# Minibinder mutations at the EthD interface

The target was the ethyl tert-butyl ether degradation protein EthD from Fusarium.

Target sequence: MSHQAFVLYPSGPSFDMDYYLKKHMPFVSAKFGPLGLKSWKIISFEEGAPFQVQATLEWDSIEAIDKAVASEAGKEVFGDVPNFYSEQPVLLKGPVVGAETISSS

Starting binder: SKEKLKLAIRFYFNFIPPFVFDEEDEEDYEEAKDAAEEILEEADEADDDDDDEEYYEYLFDRLGERFEEIYERKAERRAERRAQ

Structure prediction before any mutation:
């Protein structure tokens, strides 16, 4: 089963999506890829939602997540947040405990 | 900039202790929280007419080193428990 981390950015403050996608996320790939980050995707939520942006990050294990965020790489990644967002993001992690692809016709 | 570094310190301080350390790691959580509070206080006290980004980079580096040390001790304890 995969292990996932989530970074959610509350609605309200401005969010520099261009910087995020062109600078921050490539930087995340470079720093966290060697430490067990397998993939990421970014969701932009509809106006009026409590969060405006979510990063969904697939990892090798919960231990890999914890080690990465507590390391120098984690410091550098989270130290970059003020360049695109001005408030504290919300972070979550956990294993996928169930999944199914539903086919319909 | 100095203001962005102060935000980065505050973000990392509020983020790592509760995210990385759970109930089994209560001592590590408190140690990480205490270390972060000390550094944040030093950052606040250094504020007046001080333009030295290098000092805030030093504080941020010090916080990161402290968290990594605490995490590594946690990882060693978990490895010892699994070996028993």
């Amino acid at each position: 089963m995969s292990h996932q981390a989530f970074v959610l950015y509350p609605s309200g403050p401005s969010f520099d999506m261009d910087y995020y996608l062109k600078k921050h996320m490539p930087f995340v790939s470079a720093k966290f890829g060697p430490l067990g980050l397998k993939s990421w995707k970014i969701i932009s939520f509809e106006e009026g939602a409590p969060f405006q942006v979510q990063a969904t990050l697939e990892w090798d294990s919960i231990e890999a997540i914890d080690k990465a965020v507590a390391s120098e790489a984690g410091k550098e990644v989270f130290g970059d947040v003020p360049n695109f967002y001005s408030e504290q993001p919300v972070l979550l992690k956990g294993p996928v405990v169930g999944a199914e692809t539903i086919s319909s016709s | 900039s100095k203001e962005k570094l102060k935000l980065a310190i505050r973000f990392y301080f509020n983020f790592i202790p509760p995210f990385v350390f759970d109930e089994e790691d209560e001592e590590d959580y408190e140690e990480a929280k205490d270390a972060a509070e000390e550094i944040l206080e030093e950052a606040d006290e250094a504020d007046d007419d001080d333009d030295d980004e290098e000092y805030y980079e030093y504080l941020f580096d010090r916080l990161g080193e402290r968290f990594e040390e605490i995490y590594e001790r946690k990882a060693e304890r978990r490895a010892e428990r699994r070996a028993q």

All structures and binding outcomes here were predicted by computation, and none was measured.

## Contacts around target Val69, Ala70 and Leu91

The first mutant had alanine in place of Phe15, a residue on binder helix 1 that lay against target Val69, Phe78 and Leu91. The binder carrying it was predicted to outperform the starting design. Ala15 reached only Leu91, but binder Ala8 now met target Pro82, and binder Phe11 added target Ser86 and Pro89. Removing the ring may have let the helix settle closer. This mutant became the parent sequence, the base for further mutations until another improved on it.

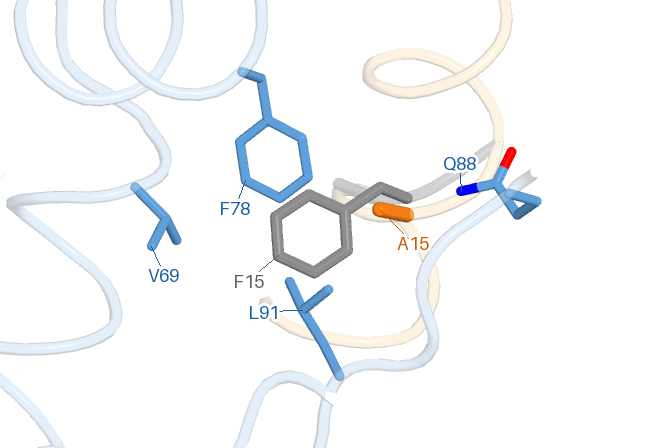
Alanine in place of Phe15, with the old side chain gray, the new one orange, and target Val69, Phe78, Gln88 and Leu91 blue. Here and below, any dashes link polar atoms that lie close in one sampled model; only those that persist from model to model count as bonds in the text.

Next came aspartate in place of Phe67, on binder helix 3, where the ring only grazed target Ala70. According to the model, this mutation likely weakened binding severely. No reliable bound arrangement emerged. So slight a contact hardly explained the loss, but the ring may have supported the binder's own fold in a way that a short, charged side chain could not.

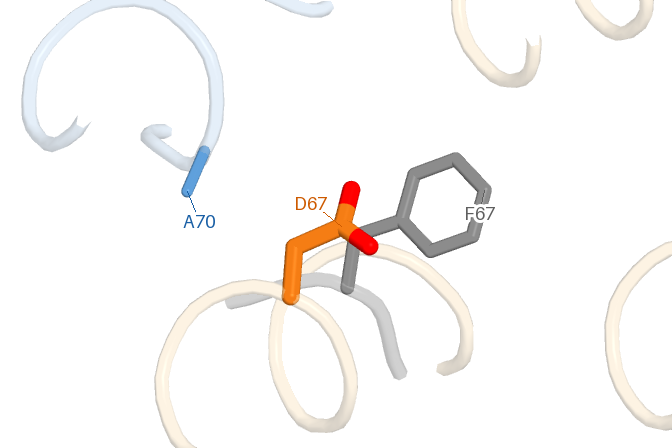
Aspartate in place of Phe67, beside target Ala70.

Binder Phe19, on helix 1, was changed to valine. It had rested against target Ile65, Val69, Leu91, Leu92 and Lys93, with a backbone hydrogen bond to Lys93. With valine there, predicted binding deteriorated versus the parent sequence. Val19 kept Leu91, Lys93 and the hydrogen bond but lost the rest, probably because it was too short to span the gap between the target's strand and helix.

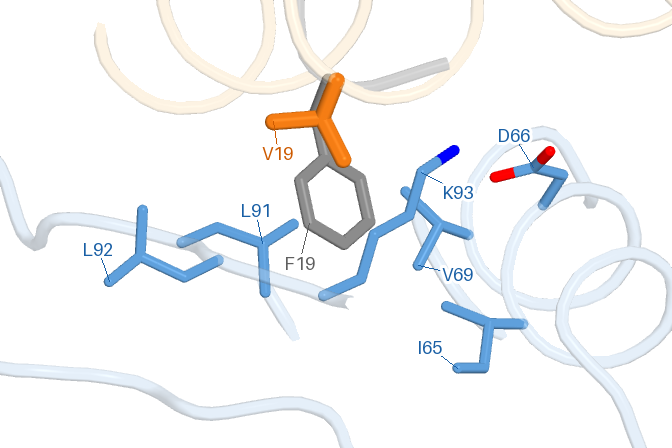
Valine in place of Phe19, among target Ile65, Val69, Leu91, Leu92 and Lys93.

Tyrosine in place of Phe19 added a hydroxyl to the binder ring lying between that helix and strand. This mutant was predicted to bind about as well as the parent sequence and was not kept. Tyr19 preserved all the contacts and added a hydrogen bond to the backbone of target Leu92. That bond may only have repaid the cost of taking the hydroxyl out of water.

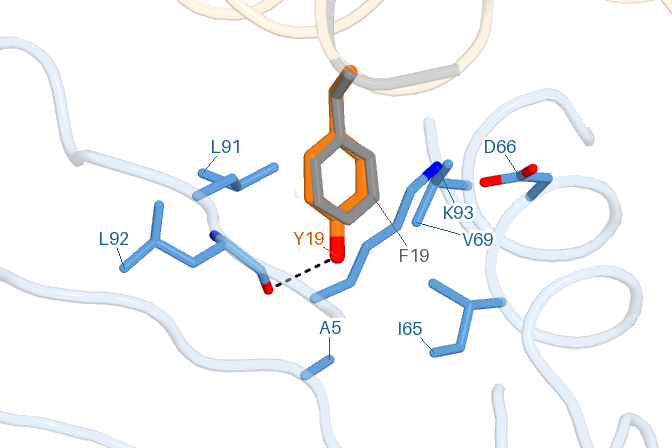
Tyrosine in place of Phe19, with target Ile65, Val69 and Leu91 to Lys93.

Another helix 1 mutant had methionine in place of Tyr12, which had hydrogen-bonded to the backbone of target Val69 and touched target Gly74, Lys75 and Phe78. The model indicated that binding likely fell sharply, and it could not place the binder with confidence. Methionine offered neither a flat ring nor a hydroxyl, and either absence could have mattered.

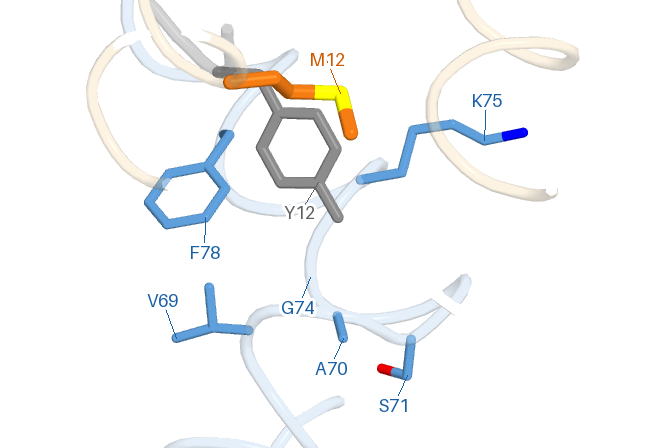
Methionine in place of Tyr12, near target Val69, Gly74, Lys75 and Phe78.

## The target surface from Lys75 to Lys93

On binder helix 3, valine was put in place of Phe60, which had covered target Lys75 and Gly79. Modelled binding declined relative to the parent sequence. Val60 touched only Lys75. Binder Val20 gained contact with target Val69, but the hydrogen bonds from binder Phe11 to target Gln88 and from binder Tyr12 to target Val69 disappeared. The smaller, branched side chain may have altered how helix 1 was seated.

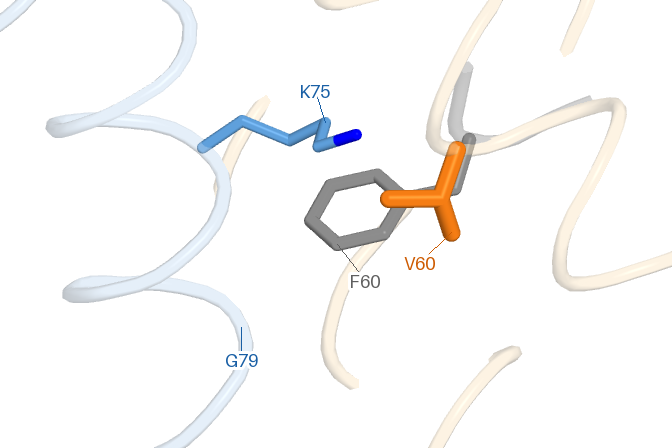
Valine in place of Phe60, opposite target Lys75 and Gly79.

Glutamate in place of Phe11 changed a binder helix 1 residue that contacted target Val81, Pro82 and the loop from Ser86 to Pro89, with a backbone hydrogen bond to Gln88. The resulting binder was predicted to fall far short of the parent sequence. It yielded no trustworthy complex. Burying a charge where the ring had been, close to target Glu87, was probably unfavorable.

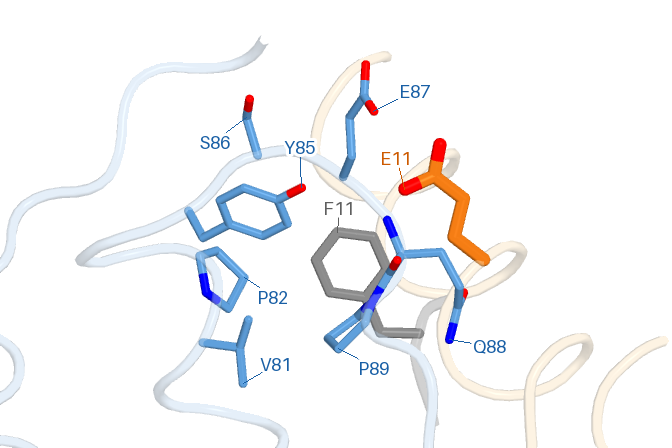
Glutamate in place of Phe11, overlaid on the parent's pose, with target Val81, Pro82 and Tyr85 to Pro89.

The next mutant set lysine in place of Phe60, the binder ring over target Lys75 and Gly79. By the model's account, this likely diminished binding greatly. Lys60 retained only Lys75. Binder Tyr12 lost target Gly74 and its bond to Val69, and binder Lys4 no longer lay against target Asn83, although binder Val20 picked up target Val69. Repulsion between the new lysine and target Lys75 was a plausible cause.

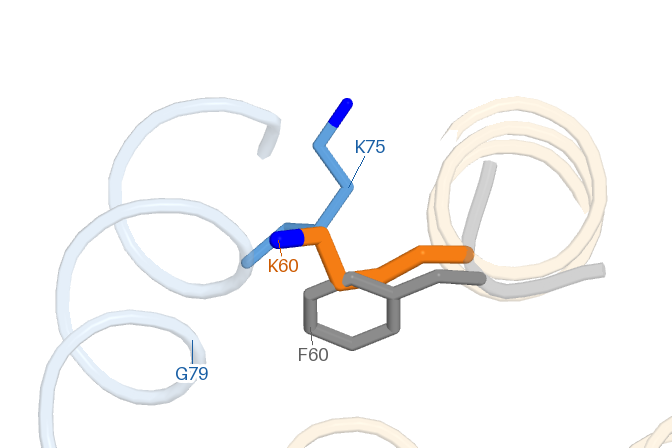
Lysine in place of Phe60, with target Lys75 and Gly79.

Tryptophan in place of Phe19 enlarged the binder ring that bridged target Ile65 and Val69 to the strand from Leu91 to Lys93. Computed binding deteriorated steeply versus the parent sequence. Trp19 kept all the old contacts and even reached target Ala5, so the contacts did not explain the result. The double ring may have fitted only with strain.

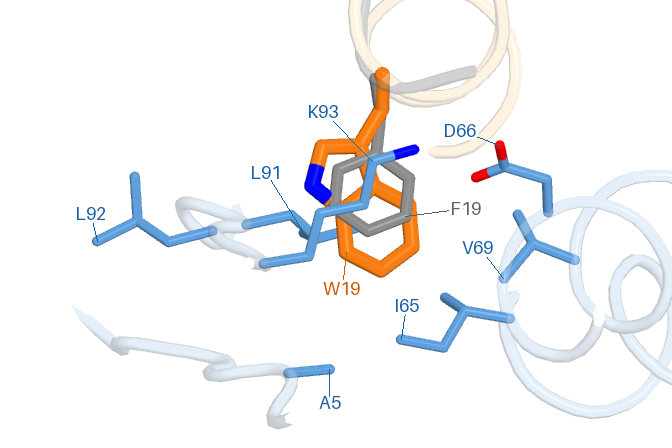
Tryptophan in place of Phe19, among target Ala5, Ile65, Val69 and Leu91 to Lys93.

Proline was then tried in place of binder Phe60, again facing target Lys75 and Gly79. This binder was expected to underperform the parent sequence by a wide margin. Pro60 met Lys75 alone, and binder Lys4 lost its packing against target Asn83. Lacking a backbone amide hydrogen, proline probably disturbed helix 3 as well as removing bulk.

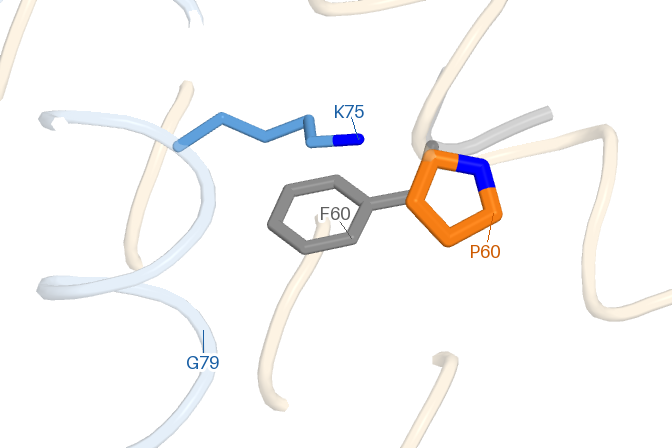
Proline in place of Phe60, near target Lys75 and Gly79.

Threonine in place of Phe60 brought a small polar side chain to the same binder site over target Lys75 and Gly79. The model suggested that it likely reduced binding. Thr60 kept only Lys75, and binder Tyr12 lost target Gly74 and its bond to Val69. Binder Val20 gained target Val69 and binder Arg82 formed a salt bridge with target Glu63, without making up the difference. Like valine, threonine was probably too short and poorly suited to a helix.

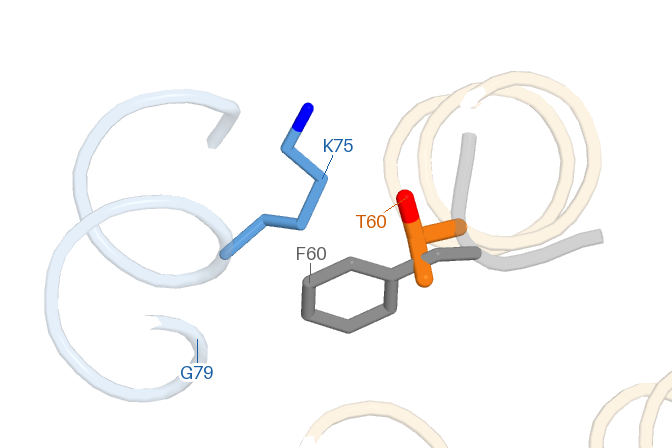
Threonine in place of Phe60, beside target Lys75 and Gly79.

## Helix 1 around target Pro82

Near the start of binder helix 1, glutamine went in place of Lys4, which had touched target Pro82 and Asn83 and hydrogen-bonded to the latter. Predicted binding dropped below that of the parent sequence. Gln4 kept Pro82 and the hydrogen bond but no longer packed against Asn83. Lysine's longer chain or its charge may have suited this spot better.

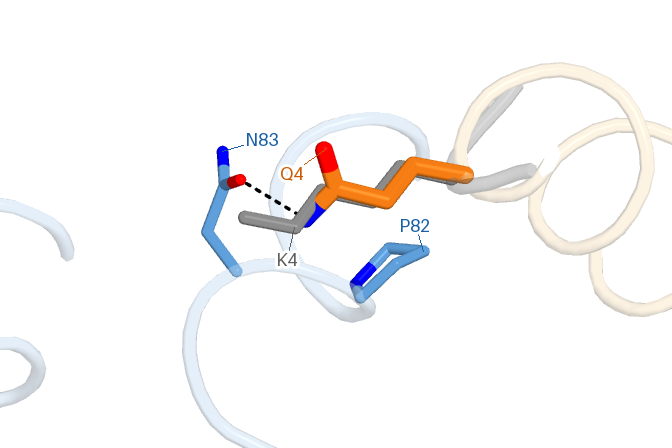
Glutamine in place of Lys4, with target Pro82 and Asn83.

Serine in place of Phe11 removed the binder ring that lay among target Val81, Pro82 and Ser86 to Pro89. The binder carrying it was predicted to bind far less well than the parent sequence. Ser11 merely brushed target Gln88, and binder Lys4 lost its packing on target Asn83, while binder Val20 gained target Val69. Since neutral serine also fared badly, the missing ring probably accounted for much of the glutamate result too.

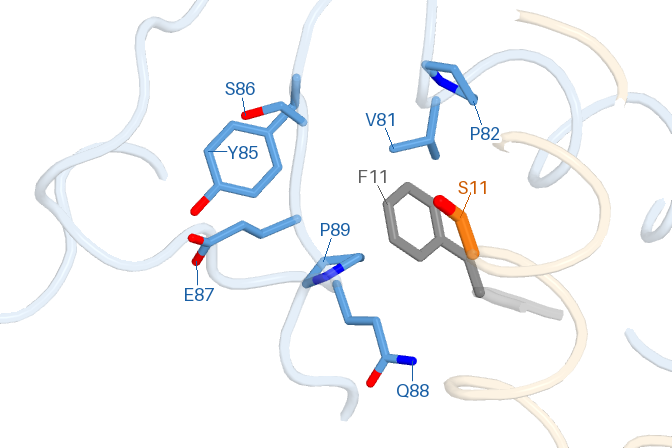
Serine in place of Phe11, near target Val81, Pro82 and Tyr85 to Pro89.

## Both helices along target Val69 to Pro82

Methionine in place of Phe60 put a flexible side chain where the binder ring had met target Lys75 and Gly79. From what the model said, this likely had little effect on binding, and the parent sequence stayed unchanged. Met60 touched only Lys75, so the Gly79 contact appeared dispensable. A long, nonpolar side chain compatible with a helix seemed to be enough.

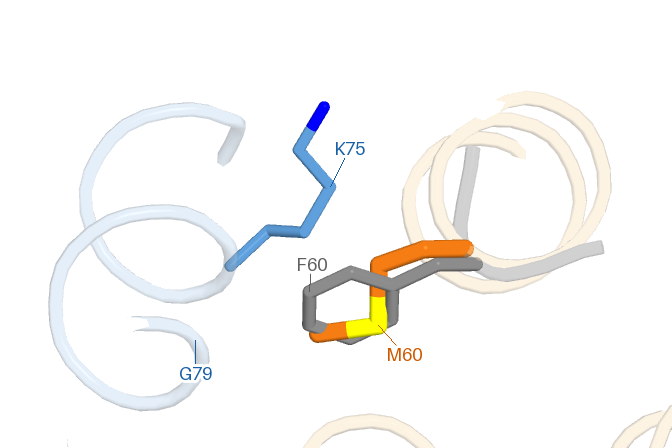
Methionine in place of Phe60, opposite target Lys75 and Gly79.

Valine in place of Ile16 shortened a binder helix 1 side chain that leaned on target Val69 and Phe78. Modelled binding improved over the parent sequence. Val16 only skimmed Val69, while binder Val20 came into contact with it. The trim may have eased the helix's fit, but Val20 had made that contact in poorer mutants too, so the cause remained uncertain. The mutation joined Ala15 in the new parent sequence.

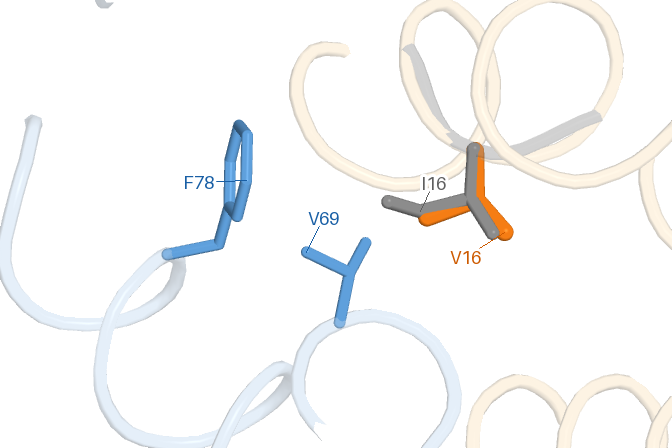
Valine in place of Ile16, beside target Val69 and Phe78.

On this background, alanine went in place of binder Phe60, which still lay over target Lys75 and Gly79. The mutant was predicted to trail the parent sequence badly. Ala60 scarcely reached Lys75, and packing was lost between binder Asn14 and target Gln88 and between binder Ala15 and target Phe78. Because alanine favors helices, missing bulk was the likelier reason.

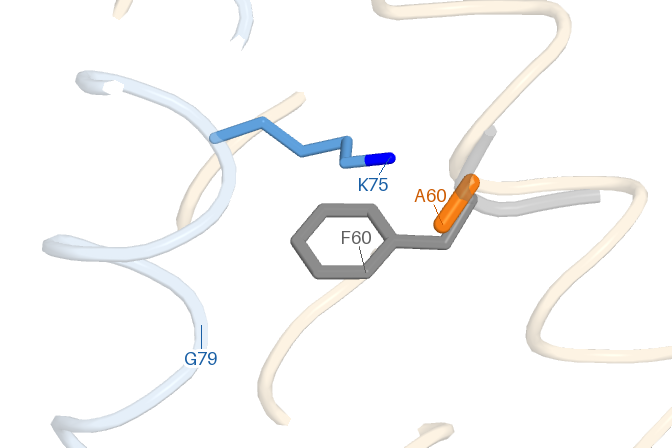
Alanine in place of Phe60, with target Lys75 and Gly79.

Asparagine in place of Asp61 neutralized a binder helix 3 residue that formed a salt bridge with target Lys75 but sat near the like charge of target Glu72. In the model, binding likely stayed about the same, and the mutation was not carried forward. Asn61 hydrogen-bonded to Lys75. Relief from repulsion may have offset the lost salt bridge.

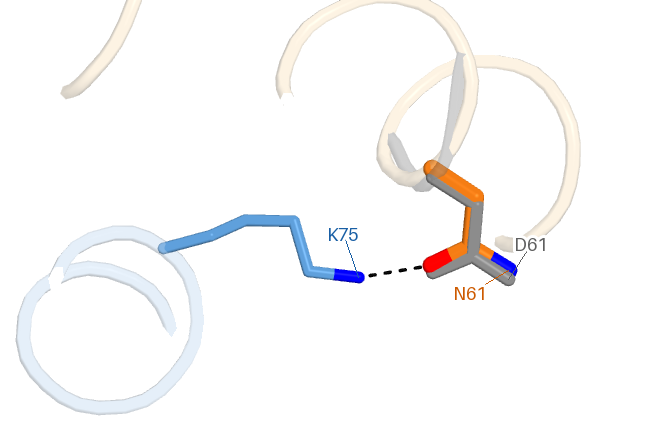
Asparagine in place of Asp61, next to target Lys75.

Lysine in place of Leu7 changed a binder helix 1 residue that rested on target Pro82. Computed binding worsened versus the parent sequence. Lys7 still touched Pro82, so the contacts offered no clear explanation. Leucine may simply have been the better partner for the nonpolar proline ring.

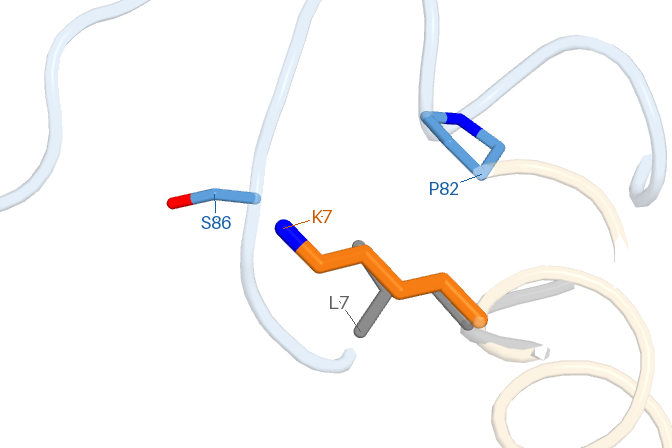
Lysine in place of Leu7, near target Pro82 and Ser86.

## The interface as a whole

The best design carried alanine in place of Phe15 and valine in place of Ile16. It was predicted to bind far better than the starting binder, with a confidently modelled interface.

Final binder: SKEKLKLAIRFYFNAVPPFVFDEEDEEDYEEAKDAAEEILEEADEADDDDDDEEYYEYLFDRLGERFEEIYERKAERRAERRAQ

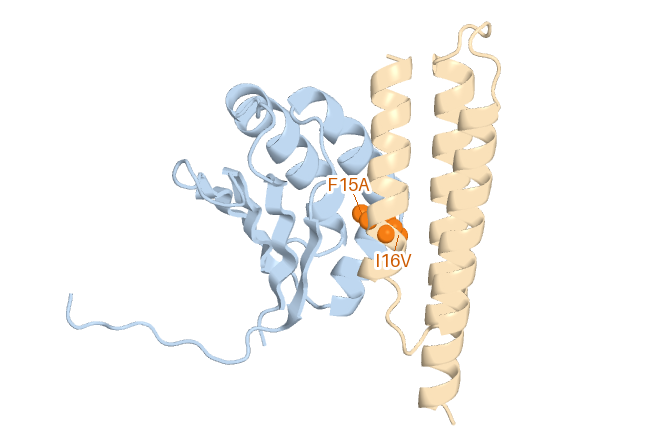
The final complex, with the target pale blue, the binder pale orange, and binder Ala15 and Val16 as orange spheres.

The predictions favored three aromatic anchors on binder helix 1: Phe11 against target Pro82 and the following loop, Tyr12 by target Val69 and Phe78, and phenylalanine or tyrosine at position 19, between the target's helix and strand. Between those anchors they preferred smaller residues, alanine at 15 and valine at 16. Near target Pro82, binder Lys4 did better than glutamine and Leu7 better than lysine.

On binder helix 3, they favored a large nonpolar residue at position 60, either phenylalanine or methionine, and accepted aspartate or asparagine at 61, with both positions facing target Lys75. Binder Tyr71 also contacted target Glu63, Asp66, Lys67 and Ala70, but it was never varied.

The binder changes they disfavored were glutamate or serine at 11, methionine at 12, valine or tryptophan at 19, and short side chains, lysine or proline at 60. They also weighed heavily against aspartate at 67, even though the phenylalanine there had hardly met the target.